# Nanobody design against a Flavobacterium DUF2007 domain

The surface that the nanobody covered on this DUF2007 domain-containing protein from Flavobacterium combined a largely hydrophobic face formed by two helices, a β-strand with backbone available for hydrogen bonds, and a neighbouring loop.

Target sequence: MALVKVYSGSEIEVAPVKAVLEEAGINPVVKNNVQSATLAGFGSFGQAMELYVEGYEADKAKTLITNYIK

Starting nanobody (VHH): QVQLQESGGGLVQPGGSLRLSCAASGSDLFLYKAGWYRQAPGKQRELVAAISVFRRTDYADSVKGRFTISRDNAKNTVYLQMNSLKPEDTAVYYCTARSVFDGEIYWGQGTQVTVSS

Predicted complex (target, then binder):
């Protein structure tokens, strides 16, 4: 089974996105990818927090995330 | 893929103001974190301001209280209002956007801001 990235954000912002997925029964893997950060000197924007889901869950996860951000 | 085009740069006196605009095309900006970087000659590129998809903002210490980033998702545009400009703000300013889905980062071509008496 392959994990697919469905979200990249700050540590503060990833928490509610993760909760949206969990409420729908999707249990994402959380990764901290410091090489993907584009900032120097910014706190919440200096960390690249990533959510990964199983490939078969990716379309549902992206739909949930899109609707949450709208 | 999103394409970014900056505008609004120019020459301004110390204490003056400029508003930079970054128009996005090819994709809807509401799914992107957006930001402004700047690079002065001989210096490394630095993040100036960032705004999340949830409109949370963050600023470099050197610009706090003087610069304001905002987004208008209906116009597919991000702005940087720059007030109380100083000569040390002189740089090329780059708009950037980062997809919340794949984390890919896109850059504009830059707009020159020159603050000089």
């Amino acid at each position: 089974m392959a994990l697919v990235k469905v979200y990249s954000g700050s540590e503060i912002e990833v928490a509610p996105v993760k909760a949206v997925l969990e409420e729908a029964g999707i249990n994402p893997v959380v990764k901290n990818n410091v090489q993907s950060a584009t900032l120097a000197g910014f706190g919440s924007f200096g960390q690249a927090m990533e959510l990964y889901v199983e490939g078969y869950e990716a379309d549902k996860a992206k739909t949930l995330i899109t609707n949450y951000i709208k | 893929q999103v394409q970014l085009q900056e505008s609004g740069g120019g020459l301004v006196q110390p204490g003056g103001s400029l508003r930079l605009s970054c128009a996005a095309s090819g994709s809807d900006l509401f799914l992107y974190k957006a930001g402004w970087y700047r690079q002065a000659p001989g210096k490394q590129r630095e993040l100036v301001a960032a705004i999340s998809v949830f409109r949370r903002t963050d600023y470099a210490d050197s610009v706090k209280g003087r610069f304001t980033i905002s987004r208008d998702n209906a116009k597919n545009t991000v702005y940087l209002q720059m007030n109380s400009l100083k000569p040390e703000d002189t740089a090329v300013y780059y708009c950037t956007a980062r997809s919340v889905f794949d984390g890919e980062i896109y850059w504009g071509q830059g707009t020159q801001v020159t603050v000089s008496s």

All structures and outcomes here were computed from models of the binding interface, not measured. Residues are numbered sequentially along each chain, without an antibody numbering scheme. Every mutation was in the binder, and each variant was built on the running best and compared with it.

## 1. F101N

F101 in CDR3 rested against K62 and I65 on a target helix. Replacing it with asparagine was predicted to be very harmful. The variant could not be placed reliably on the target, so its contacts were unknown. A small polar amide was probably a poor substitute for a ring that covered hydrophobic surface.

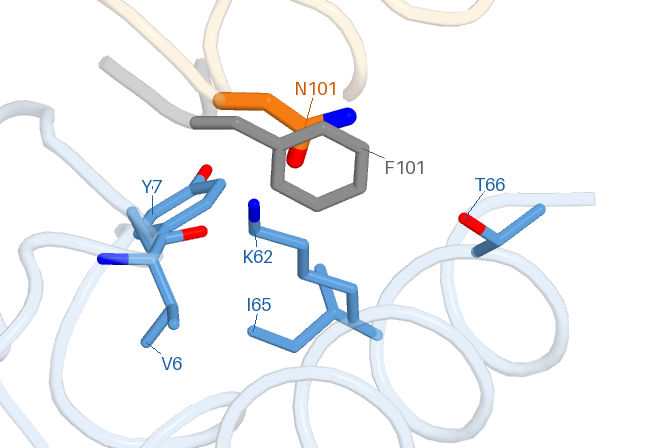
F101N near target K62 and I65, with the old side chain in gray, the new one in orange and target residues in blue. These views use one predicted model apiece and draw its polar contacts as dashes; some don't hold up in repeat predictions, and the text doesn't count them.

## 2. Y59E

Y59 in CDR2 had no consistent contact with the target. A glutamate here was predicted to be harmless, leaving binding about the same, and was not kept. E59 also stayed out of the interface, which probably explained why the added charge mattered so little.

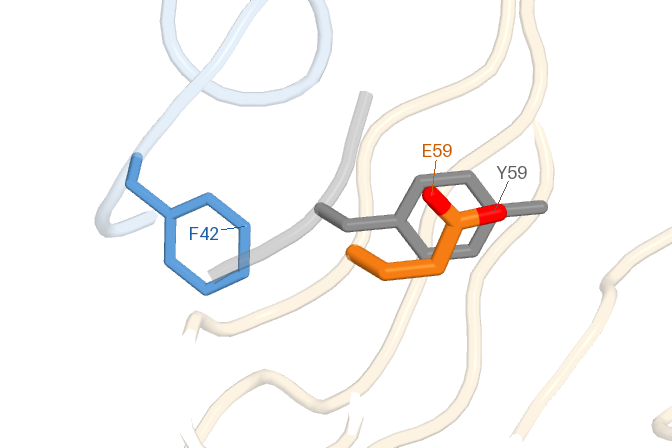
Y59E, shown with target F42.

## 3. S52T+F54L

In CDR2, S52 hydrogen-bonded to target E13 and lay against target F45, while F54 covered target E13, Y68 and I69. Predicted binding was weaker with the pair of mutations.

T52 kept the hydrogen bond and leaned on target E13 in place of F45. L54 still met target E13 and Y68 but no longer reached I69. Reduced coverage of the helical face was a plausible cause, although this variant did not separate the mutations.

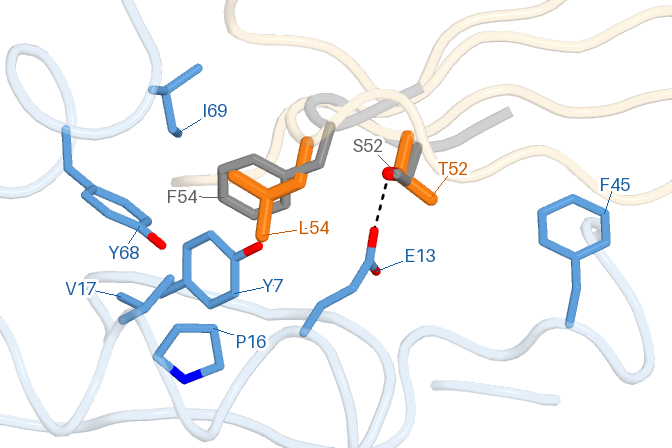
S52T+F54L among target E13, F45, Y68 and I69.

## 4. F54I+S99Q

The ring of F54 spanned target E13, Y68 and I69, whereas S99 in CDR3 only grazed target S8. This combination was predicted to be very harmful.

I54 retained only target E13, Q99 made no lasting contact, and the nanobody shifted. Binder K33 gained hydrogen bonds to target S8 and binder V53 met target Y7. However, binder L31 left target T66, and the backbone hydrogen bonds from binder V100 and D102 to target S8 and K5 disappeared. Isoleucine, which branches close to the backbone, probably could not fill the ring's space, though S99Q may have contributed.

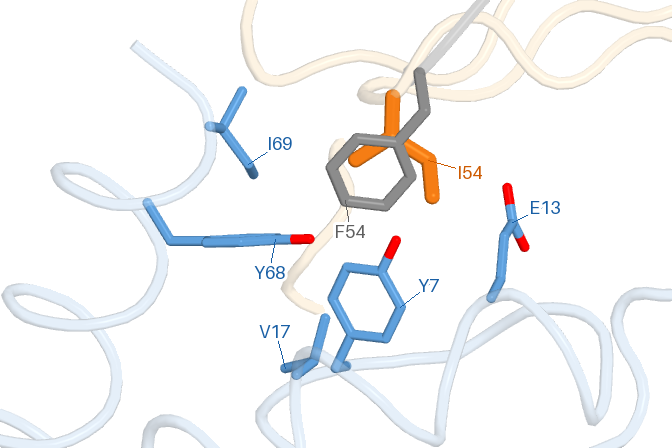
F54I beside target E13, Y68 and I69.

## 5. F101S

Serine replaced the F101 ring that lay against target K62 and I65. Predicted binding became weaker. S101 made only glancing contact with K5, V6 and Y7 on the target strand. As with asparagine, the likely cost was lost hydrophobic contact with the helix, but the contacts did not explain why serine fared less badly.

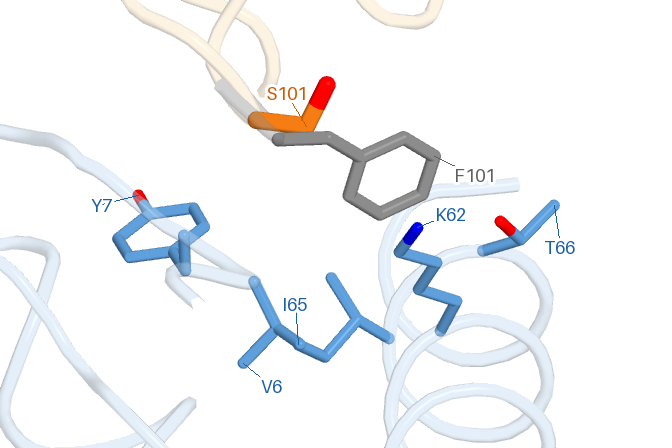
F101S with target V6, Y7, K62 and I65.

## 6. F30E+A50Y

F30 in CDR1 lay across target T66, I69 and K70, and A50 in CDR2 touched target F45. Together the mutations were predicted to be harmful, and the starting design remained the running best.

E30 kept only target K70, while Y50 reached target F42 as well as F45. In a shifted pose, binder D28 formed a salt bridge with target K70, binder L31 met target I69, and binder K33 bonded to the backbone of target S8. Binder D102 lost its hydrogen bond to target K5. The gains may not have repaid the loss of the ring at position 30, or the bulky tyrosine may have displaced the binder.

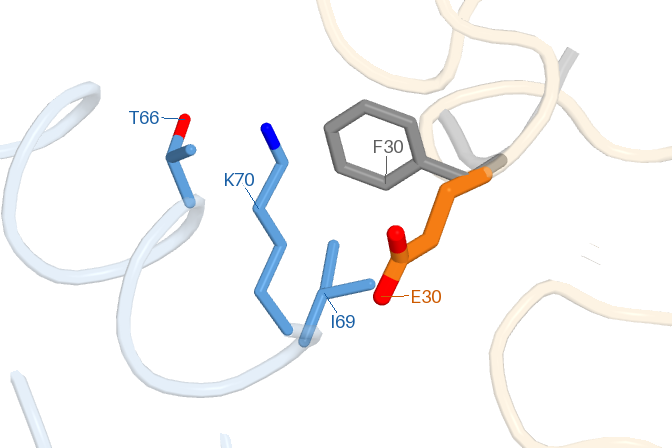
F30E next to target T66, I69 and K70.

## 7. K33D+F101L

K33 in CDR1 skimmed S8, G9 and S10 on the target strand, and F101 sat against target K62 and I65. Predicted binding was stronger, and this variant became the running best.

D33 made only faint contact with target S8, S44 and F45, while L101 held on to target I65. Leucine presumably preserved the hydrophobic character that asparagine and serine lacked. The contacts offered no clear explanation for the gain, which could have come from either mutation.

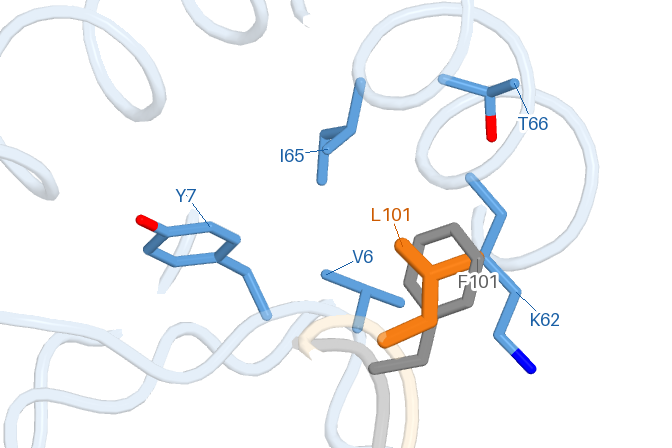
F101L alongside target K62, I65 and T66.

## 8. S52Q+V100K

S52 hydrogen-bonded to target E13. V100 in CDR3 rested on target Y7 and paired its backbone with that of target S8. Introducing glutamine and lysine was predicted to be harmful.

Those interactions survived, and more appeared. Q52 touched target F45, and K100 added a salt bridge to target E13 and a hydrogen bond to the S8 backbone. Binder D58 and R98 met target F45 and F42, respectively. Binder F54, however, lost contact with target E13 and V17. The longer side chains may have crowded the area around E13 at the ring's expense.

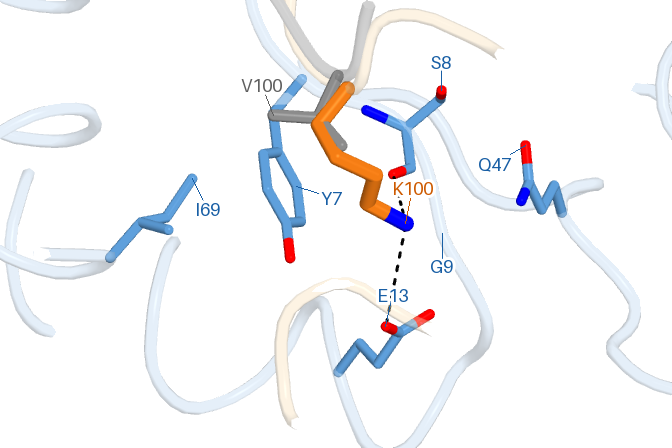
V100K with target Y7, S8 and E13.

## 9. L31F+D102V

L31 in CDR1 nestled against target T66 and I69, while D102 in CDR3 now only brushed target K5. Predicted binding was much weaker after these mutations.

F31 touched target T66 and K70 but not I69, and its binder neighbour F30 lost T66. V102 remained marginal at target K5. A second ring may have disrupted the fit of CDR1 on the helix, and removing a negative charge near that lysine may also have mattered.

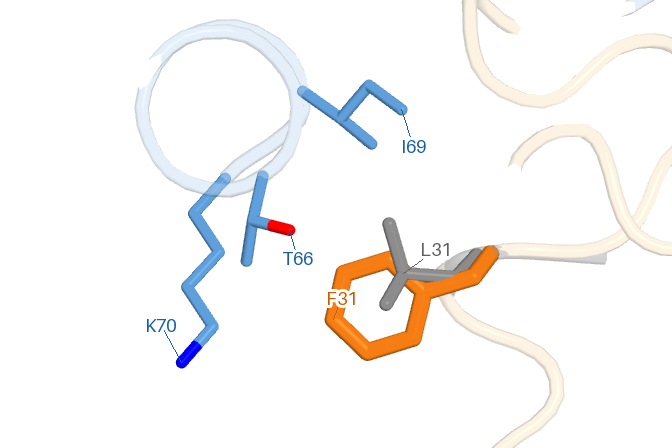
L31F beside target T66, I69 and K70.

## 10. F54I+L101A

In the running best, F54 contacted target E13, V17, Y68 and I69, and L101 contacted target I65. Shrinking both was predicted to be very harmful. No dependable binding pose emerged. The likely cause was the removal of hydrophobic bulk from separate parts of the helical face at once.

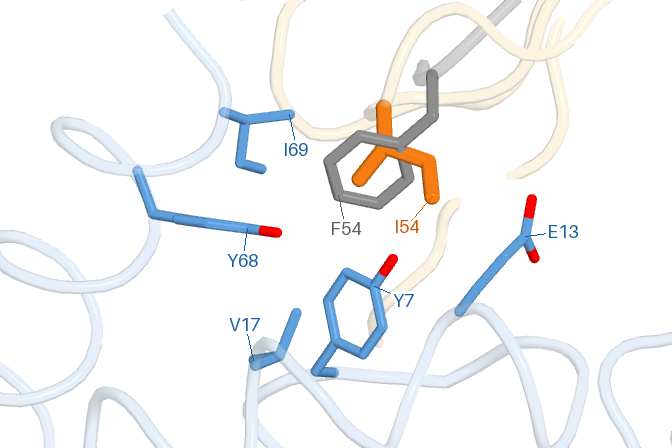
F54I among target E13, V17, Y68 and I69.

## 11. S52T+S99F

S52 supplied a hydrogen bond to target E13, and S99 had no regular partner on the target. The pair was predicted to be helpful and joined K33D+F101L in the running best.

T52 kept the hydrogen bond and also pressed against target E13, while F99 made no sustained contact. Threonine's extra methyl group may have improved the fit, or phenylalanine may have influenced the shape of CDR3. The result also pointed to F54L as the likelier problem in variant 3, although the backgrounds differed.

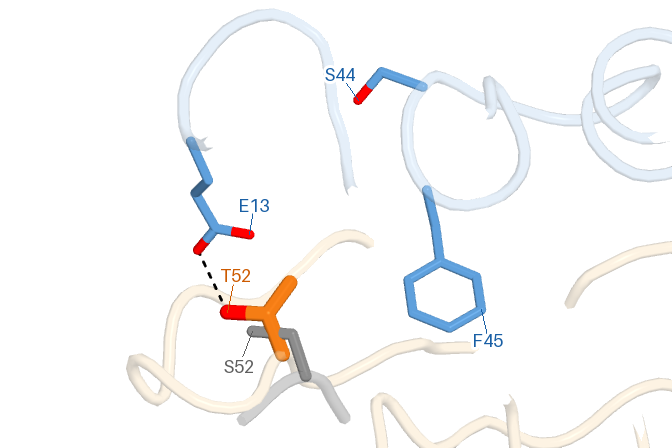
S52T with target E13, S44 and F45.

## 12. I51V+V100Y

I51 in CDR2 lay outside the interface, while V100 touched target Y7 and shared a backbone hydrogen bond with target S8. This variant's predicted binding was much weaker.

V51 remained out of contact. Y100 kept the strand interactions, reached target I65 and I69, and hydrogen-bonded to target T66. Binder Y37, R56 and R98 gained contacts with the target loop, but binder L31 lost target T66 and I69, and binder L47 lost target F45. Tyrosine seemed to compete with L31 for the same patch of helix, though an internal effect of I51V could not be excluded.

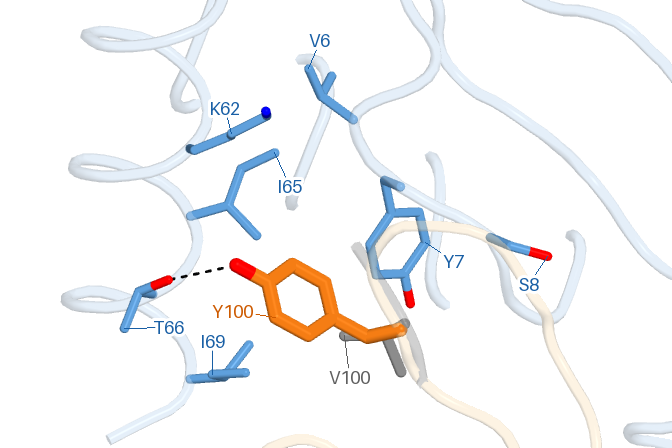
V100Y among target Y7, S8, I65, T66 and I69.

## 13. F54V

F54 bridged the target helices through E13, V17, Y68 and I69. Valine in its place was predicted to be very harmful. V54 reached only target E13. This single mutation isolated position 54 and supported the inference from the leucine and isoleucine variants, that smaller aliphatic side chains could not span the site.

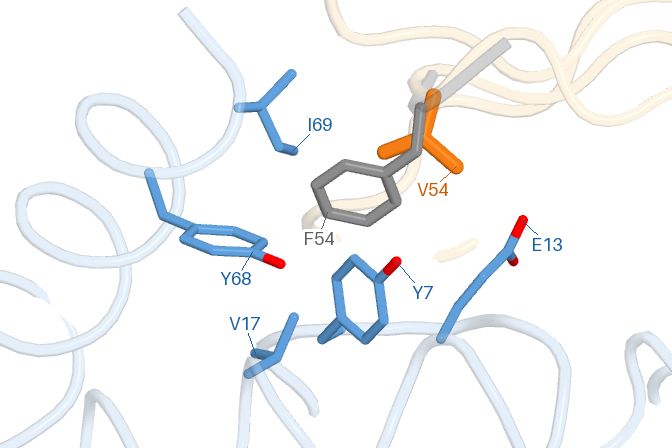
F54V with target E13, V17, Y68 and I69.

## 14. D33A+I51W

D33 lightly touched target S8 and G9, and I51 had no stable target contact. With alanine and tryptophan in these positions, predicted binding was much weaker.

Neither new residue engaged the target. Binder R98 gained a hydrogen bond to target S8, and binder L47 lost target F45. These small changes did not explain so large an effect. Tryptophan may have strained the base of CDR2, or the aspartate's charge may have been useful.

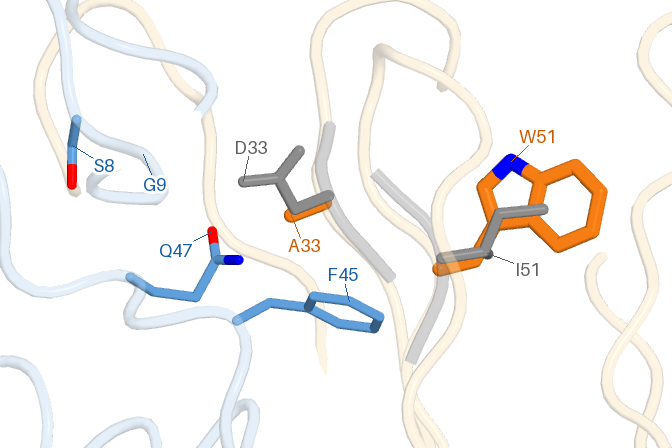
D33A+I51W, shown with target S8, G9 and F45.

## 15. R56N

R56 in CDR2 lay against target E13. Asparagine was predicted to be harmless, with essentially unchanged binding, and was not carried forward. N56 hydrogen-bonded to target E13 and touched target F45, while binder L47 lost its contact with F45. The gains and losses apparently balanced.

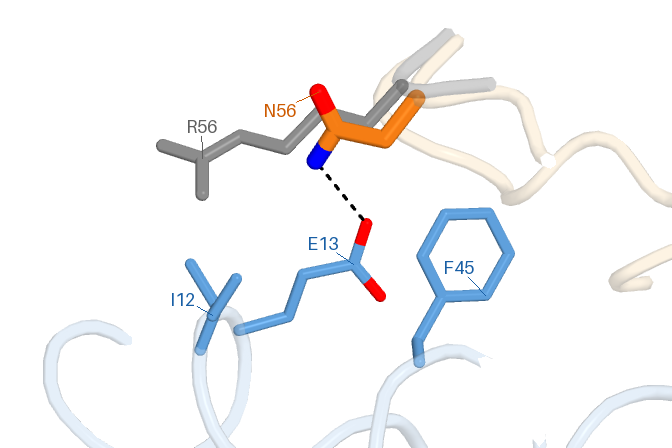
R56N near target I12, E13 and F45.

## 16. R98E

R98 in CDR3 made only slight contact with target S8, G9, Q47 and A48. Reversing its charge was predicted to be helpful, and the mutation was kept.

E98 hydrogen-bonded to target S8 and to the backbone of target L39. The pose shifted so that binder D33 and L47 lay against L39, with L47 leaving target F45, and binder Y37 bonded to the backbone of target A37. A carboxylate can accept hydrogen bonds from hydroxyls and backbone amides, which probably let it link the target's strand and loop in a way arginine could not.

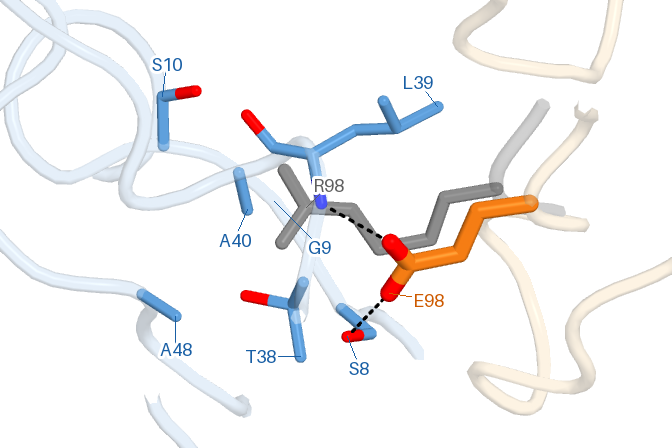
R98E with target S8, G9, T38 and L39.

## The overall best design

The best design carried K33D+S52T+R98E+S99F+F101L. Its predicted binding was much stronger than that of the starting nanobody, and its interface was modelled with confidence.

Final sequence: QVQLQESGGGLVQPGGSLRLSCAASGSDLFLYDAGWYRQAPGKQRELVAAITVFRRTDYADSVKGRFTISRDNAKNTVYLQMNSLKPEDTAVYYCTAEFVLDGEIYWGQGTQVTVSS

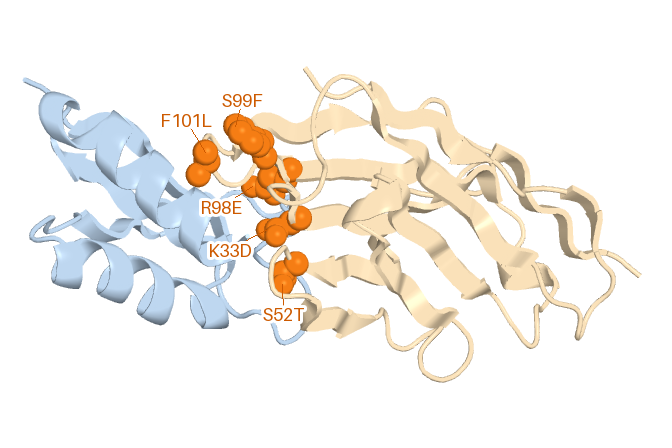
The final complex, with the target in pale blue, the binder in pale orange and side chains that differ from the start as orange spheres.

## What this target wants from a binder

On the helices, the predictions favored hydrophobic side chains of suitable size. The clearest case was binder F54, which spanned target E13, V17, Y68 and I69. Binder position 101 suited leucine or phenylalanine against target I65. Binder F30 and L31 covered target T66 and I69, although neither was mutated alone.

Along the strand and around target E13, the favored design used a compact V100 with its backbone paired to target S8, and a small hydroxyl side chain at binder position 52. Glutamate was preferred to arginine at binder position 98, between the strand and the loop, while binder L47, A50 and D58 covered the loop's hydrophobic residues. Binder D33 and F99 arrived in paired mutations, so their individual value remained uncertain, and D33 ended up near the like charge of target E13. Binder positions 56 and 59 each tolerated the one substitution tried.

The predictions disfavored smaller residues at binder position 54 and small polar ones at 101. On the less certain evidence of paired mutations, they also disfavored glutamate at 30 and much bulkier side chains at 31, 50, 51, 52 and 100. Extra contacts elsewhere did not improve predicted binding when binder F30, L31 or F54 lost part of its hold on the helices.